# A nanobody interface with a bacterial ChrR-like anti-ECF sigma factor

The target was a ChrR-like anti-ECF sigma factor with the sequence: MNAQTVLAAALGNAPAALDWAPLRPDVAIAPVYRAADGGFTAAYLRYAPGARVPAHEHVGHELILVLEGAQSDPRGRYPAGSLVVNPPGSRHHVWSDEGCLVLIVWERPVRFLEDPAAVDRPGEQP

The starting nanobody, numbered sequentially along its chain, was: QVQLVESGGGLVQPGGSLRLSCAASGFSITDRRLEWIGWFRQAPGQGLEAVAAISSDGGSTYYADSVKGRFTISRDNSKNTLYLQMNSLRAEDTAVYYCAAGAFLDYPDPNWVAYWGQGTLVTVSS

Predicted complex (target, then binder):
């Protein structure tokens, strides 16, 4: 992974052509770059309308550029064009009422503060 | 319609062995859009613990410290099936074991699980 990665049209149509995979309920991921140790990551995330991410702590710096729709947390609503930086040690939960597409960069993936609720485990129901 | 179906649980004496199986349908366990397939467990009254995982290309594995040297994850790609060989079982291994697939091999947080199985009970008791 010493070579440069270039994704042309990253603010345009590039995300539509990537290999999207489910990440968690109502959230999909399309990776652009991952460090070999699995820490540093640059990826697109797509939130379906109504998607949410439970309370978590940022282990490293996290940068989010909102490309479409809006992402919200308790501090506000961040529409397309917003750049959000979440420093290490900060905590929040996030949601997207209308859905959103974001470019995210993690120094490290977040640490979730609770296990997922039973309704968020698709193969098991309470 | 994705399904993960576990089997092989049961009652076993301390020091004994069991092999769990997880038959996947609706996706390939080698699908590169998912990073890993593996096992979580939940002991009575406890949270979910990541146990073991294998990357979709088969090149990387994860084991919880509590099971290293005793448990071995493997797969049979032609049968689309994941296995967990559990040796030298201890009472503290008693739990419901869940097959799971998700995005981050190095960070197998249950909040990053895309697909869950129904679970199979393992009881280690004299």
């Amino acid at each position: 992974m010493n070579a440069q990665t270039v994704l042309a049209a990253a603010l345009g149509n590039a995300p539509a052509a990537l290999d999207w995979a489910p990440l968690r309920p109502d959230v999909a991921i399309a990776p652009v770059y991952r460090a070999a140790d699995g820490g540093f990551t640059a990826a697109y995330l797509r939130y379906a309308p109504g998607a949410r991410v439970p309370a978590h702590e940022h282990v490293g710096h996290e940068l989010i550029l909102v490309l479409e729709g809006a992402q919200s947390d308790p501090r506000g609503r961040y529409p397309a064009g917003s750049l959000v930086v979440n420093p290490p040690g900060s905590r929040h939960h996030v949601w997207s009422d209308e859905g959103c597409l974001v470019l995210i960069v993690w120094e490290r993936p977040v640490r979730f503060l609770e296990d997922p609720a039973a309704v968020d485990r698709p193969g098991e129901q309470p | 319609q994705v399904q993960l179906v576990e089997s092989g649980g049961g009652l076993v004496q301390p020091g004994g062995s069991l092999r769990l199986s997880c038959a996947a349908s609706g996706f390939s366990i080698t699908d590169r859009r998912l990073e890993w397939i593996g096992w979580f467990r939940q002991a009575p009254g406890q949270g979910l613990e990541a146990v073991a995982a294998i990357s979709s290309d088969g090149g990387s594995t994860y084991y919880a410290d509590s099971v290293k040297g005793r448990f071995t994850i493997s797969r049979d790609n032609s049968k689309n099936t994941l296995y967990l060989q559990m040796n030298s079982l201890r009472a503290e291994d008693t739990a419901v074991y869940y097959c799971a697939a998700g995005a981050f091999l190095d960070y197998p947080d249950p909040n990053w699980v895309a697909y869950w199985g129904q679970g199979t009970l393992v009881t280690v008791s004299s």

All structures and binding outcomes described here were computed, and none was measured.

## The CDR3 loop

According to the prediction, the first mutation, V113K, made the binder far worse at holding the target. The valine had only grazed target L23, R24 and P25. Lysine may have been repelled by that arginine, but the variant could not be placed reliably. The starting design remained the template, the best design so far.

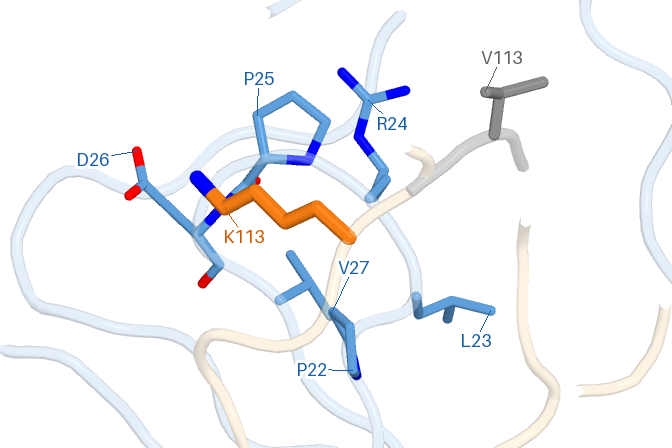
V113K laid onto the earlier pose, with the old side chain gray, the new one orange and target residues P22 to V27 blue. In every panel, a dashed line is a polar contact in that particular model; the text follows the consensus of the predictions, so the two can differ.

The predicted consequence of Y107S+D109N was greatly weakened binding. Binder Y107 had made no lasting contact, D109 had merely brushed target F112, and neither replacement engaged the target. Binder L48 and N111 lost hydrogen bonds to target D115 and E114, respectively, suggesting an indirect effect.

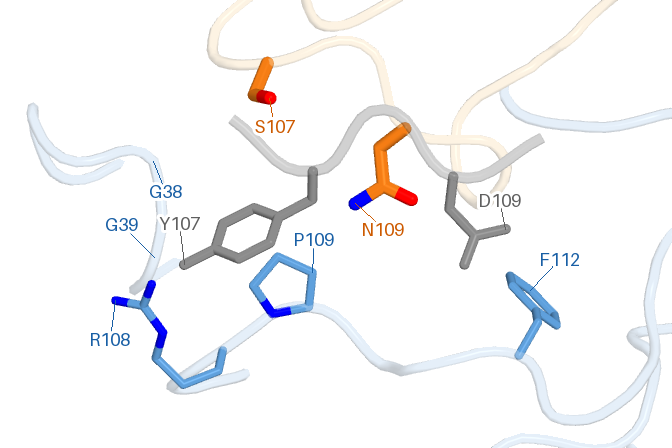
Y107S+D109N with target G38, R108, P109 and F112.

The D106Q+D109F variant was predicted to associate more readily and became the template. Binder D106 had skimmed target D37 and G38, whereas glutamine, in a shifted pose, lay against target W106 and P109. Binder F109 found no stable partner, and F104 gained contact with target P31.

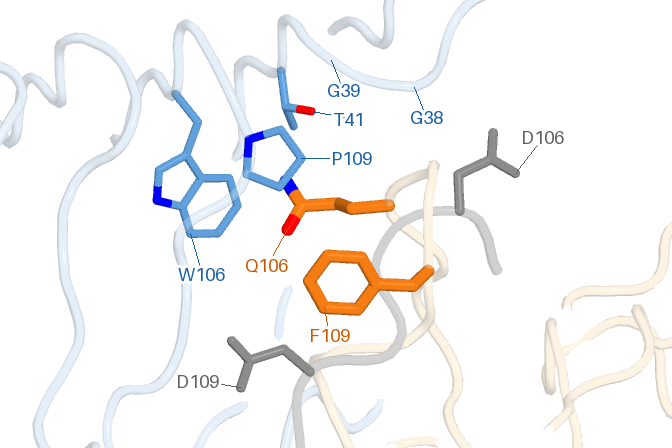
D106Q+D109F, with the old binder laid onto the new pose, near target G38, W106 and P109.

Carrying the reversion Q106D, the binder was expected to bind worse than the template. Aspartate still met target P109, but both it and binder W112 lost target W106. This step isolated a contribution from glutamine, whose longer, neutral side chain probably suited the nonpolar patch better.

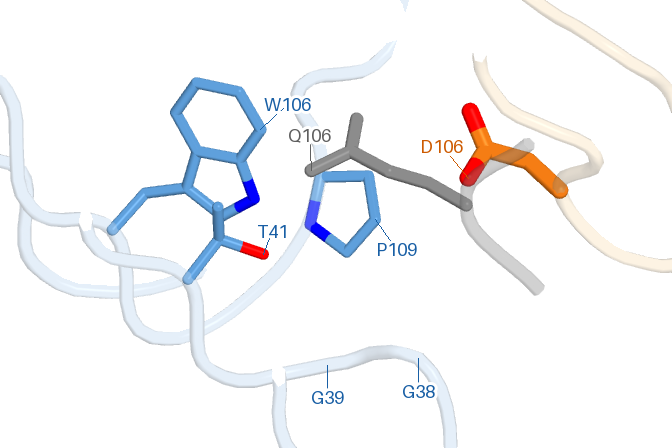
Q106D with target G38, T41, W106 and P109.

Q106G also gave a worse binder in the model. Glycine gave up the contacts with target W106 and P109, and binder L105 lost its backbone hydrogen bond to target R34. Absence of charge was apparently insufficient without the reach of glutamine.

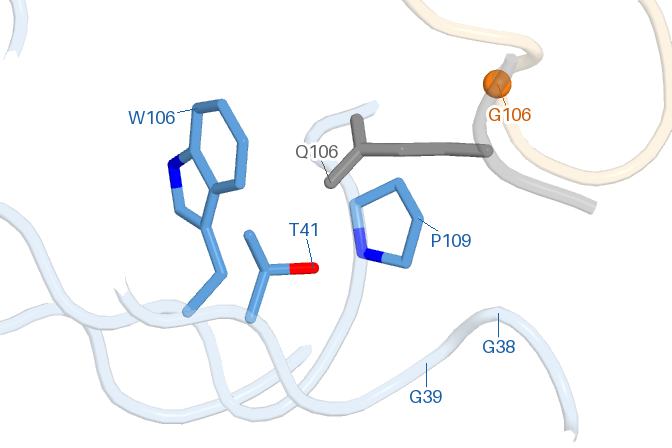
Q106G with target G38, T41, W106 and P109.

According to the prediction, L105F made the binder better at holding the target, and it was carried forward. Leucine's backbone hydrogen bond to target R34 disappeared and phenylalanine made no persistent contact, so the benefit presumably came through the altered pose. Binder R33 now met target D19, W20 and A21, while Q106 hydrogen-bonded to target R34, A36 and R121.

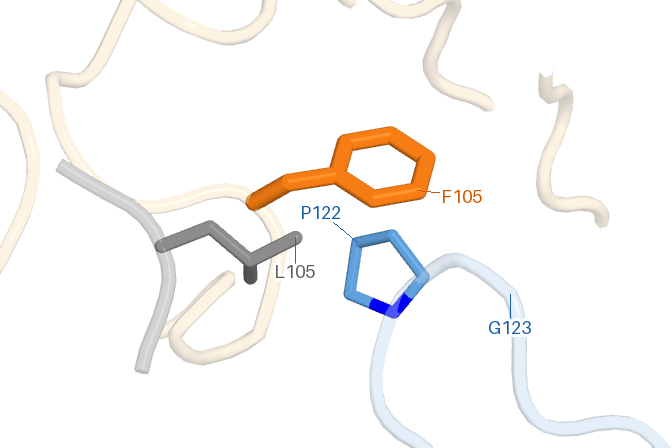
L105F with target P122 and G123.

## Binder W112 and its neighbours

The computed consequence of Q106G+W112F was much weaker binding. Glycine abandoned the glutamine's hydrogen bonds. Phenylalanine still rested on target L23, W106, V110 and F112, but lacked tryptophan's contact with target P109 and its hydrogen bond to the backbone of target V110. Either mutation could have been responsible.

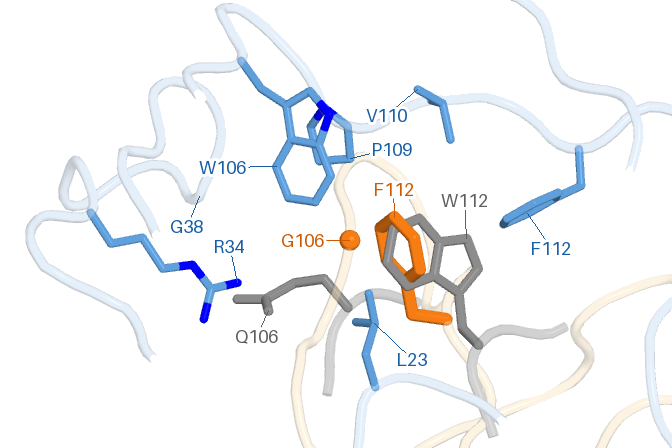
Q106G+W112F with target L23, R34, W106, V110 and F112.

The Q106G+N111P variant was predicted to associate far less readily than the template. Binder N111 had hydrogen-bonded to target R24 and D115 through both backbone and side chain. Proline, which cannot donate hydrogen bonds, only brushed target F112. The pose moved, and the glutamine's contacts were again lost.

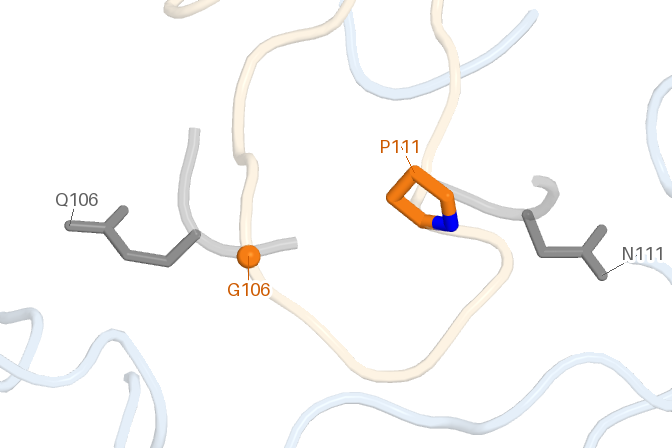
Q106G+N111P, with the old binder laid onto the new pose and no target residue near enough to draw.

Carrying E35D+P108F+N111G+W112F, the binder was expected to bind far worse than the template. Aspartate preserved the salt bridge to target R34, but position 108 lost target P122, glycine kept only a backbone hydrogen bond to target R24, and position 112 lost target P109 and V110. The damage could not be assigned to one mutation.

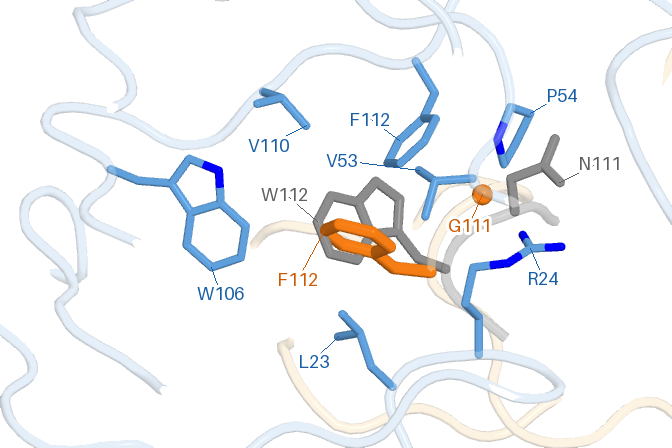
N111G+W112F with target L23, R24, W106, V110 and F112.

W112M+Y115V gave a far worse binder in the model. Tryptophan had covered the hydrophobic patch around target L23 and W106, and tyrosine had leaned on target P22. No dependable pose emerged, perhaps because the smaller side chains could not replace these broad aromatic surfaces.

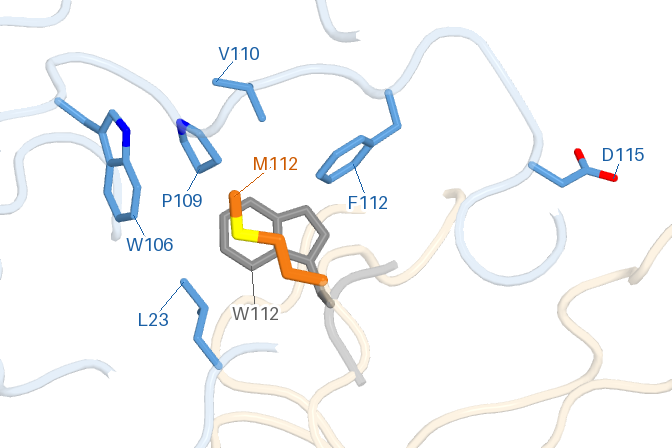
W112M with target L23, W106, P109, V110 and F112.

According to the prediction, N111G alone made the binder worse at holding the target. The backbone hydrogen bond to target R24 survived, but the asparagine's other contacts with target R24, F112 and D115 did not. Binder F109 and P110 also left target D115 as the pose changed, suggesting that a looser hold on this aspartate contributed.

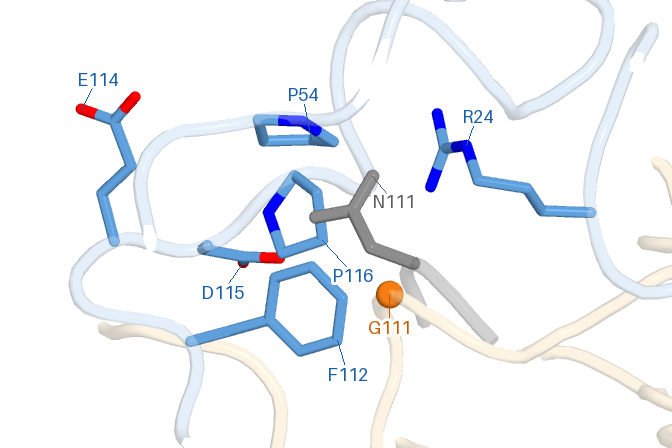
N111G with target R24, F112, D115 and P116.

## Binder F104 to N111 and the adjoining loops

The predicted consequence of T61S+F104Y was sharply weakened binding. Position 61 had no lasting contact before or after. Tyrosine retained the phenylalanine's contacts with target L23, I29, R34 and W106, adding target P31 and a hydrogen bond to target T41. However, the pose shifted and binder Q106 lost its bonds to target R34 and A36, possibly the price of accommodating the hydroxyl.

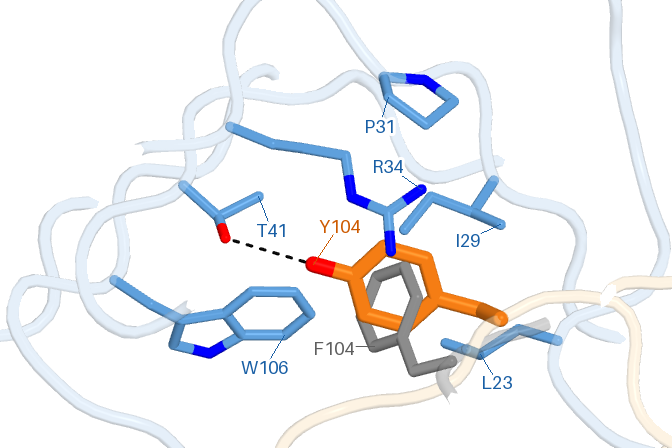
F104Y with target L23, I29, P31, R34, T41 and W106.

The E35P+P108F+F109N+N111P variant was predicted to associate far less readily. The salt bridge to target R34 vanished, position 108 lost target P122, and positions 109 and 111 both lost target D115. Binder P111 kept a backbone bond to target R24 and lay against target P54, F112 and P116, which apparently did not compensate.

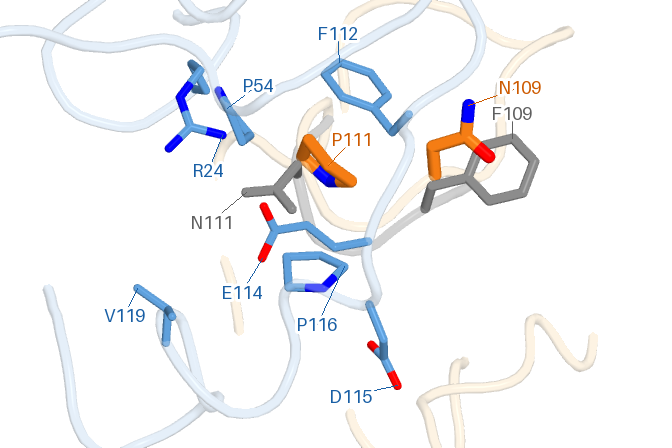
F109N+N111P with target R24, P54, F112, D115 and P116.

Carrying F105P, the binder was expected to bind far worse than the template. Neither residue held the target steadily, so direct contacts offered no explanation. Proline's restricted backbone may have reshaped the loop, since the pose moved, binder Q106 lost target R34 and D37, and binder L34 lost target P22.

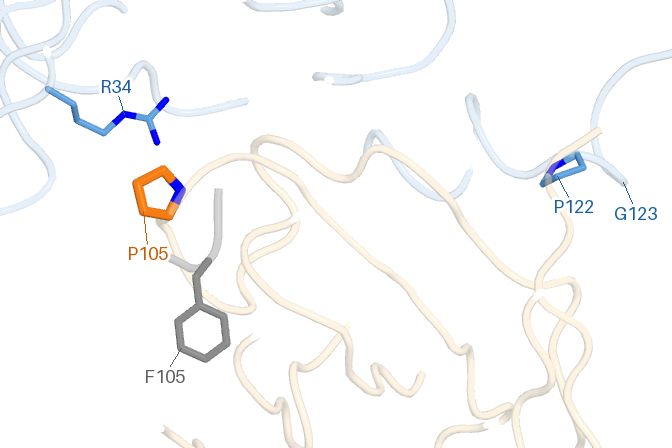
F105P with target R34, P122 and G123.

Y62I+Y107L gave a worse binder in the model. Isoleucine lost the contact of binder Y62 with target P122. Binder Y107 had rested on target G38 and P109 and hydrogen-bonded to the former's backbone, whereas leucine, shorter and without a hydroxyl, scarcely reached target P109. Binder R33 also disengaged in the altered pose.

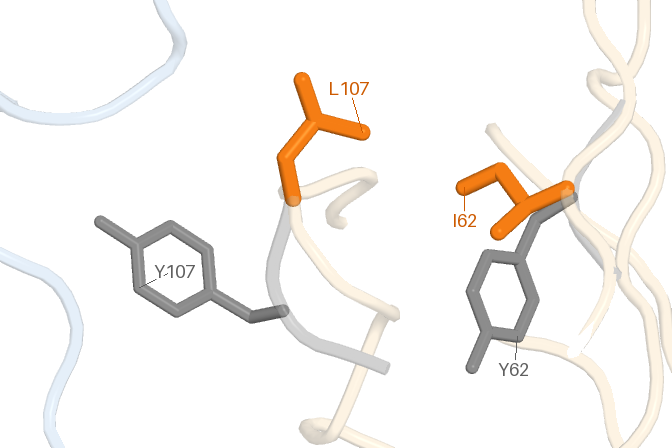
Y62I+Y107L, with the old binder laid onto the new pose and no target residue near enough to draw.

According to the prediction, T30S+S56T+P108F+N111G made the binder better at holding the target, and the variant became the template. Positions 30 and 56 had no stable contacts before or after, and position 108 lost target P122. Binder G111 now kept backbone hydrogen bonds to both target R24 and D115. Because N111G alone had been unfavorable, the accompanying mutations presumably helped, although the contacts did not reveal which or how.

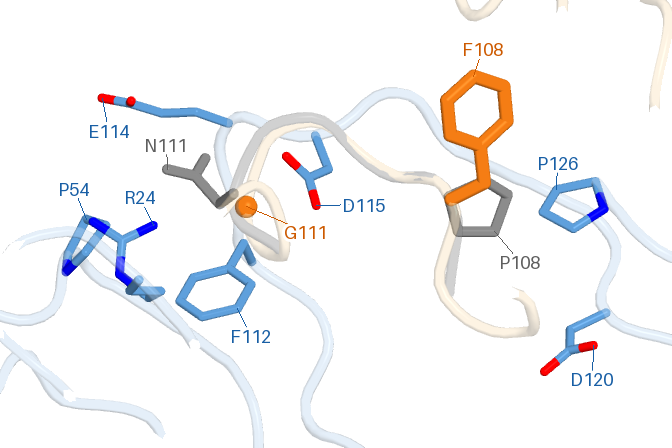
P108F+N111G with target R24, F112, D115 and D120.

## The interface as a whole

The best design carried T30S+S56T+L105F+D106Q+P108F+D109F+N111G and was predicted to bind far better than the starting nanobody, with a confidently modelled interface.

Its sequence was: QVQLVESGGGLVQPGGSLRLSCAASGFSISDRRLEWIGWFRQAPGQGLEAVAAISTDGGSTYYADSVKGRFTISRDNSKNTLYLQMNSLRAEDTAVYYCAAGAFFQYFFPGWVAYWGQGTLVTVSS

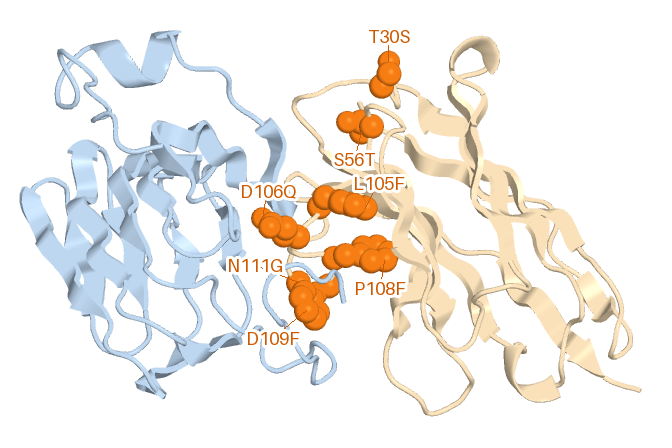
The final complex, with the target pale blue, the binder pale orange and side chains that differ from the start as orange spheres.

The predictions favored an aromatic centre in CDR3, with binder F104 against target L23, I29, P31 and R34, and binder W112 against target L23, W106, P109, V110 and F112. Beside it, they favored long, neutral hydrogen-bonding side chains, Q106 and Y107, which reached the target backbone around A36 and G38. Binder positions 109 to 111 held target D115, with position 111 also bonding to target R24; glycine served there only alongside suitable mutations elsewhere. Phenylalanine was preferred at 105, apparently for an indirect reason.

At the rim, binder E35 paired with target R34, R33 met target D19 to A21, and binder L34, A114 and Y115 gathered around target P22, though none of these was tested alone.

The predictions disfavored lysine at 113, proline at 105, and aspartate or glycine at 106. Smaller residues at 112, proline at 111 and tyrosine at 104 appeared only in combinations, all strongly disfavored. An added hydrogen bond did not guarantee better predicted binding, and mutations without direct contacts could still rearrange the interface.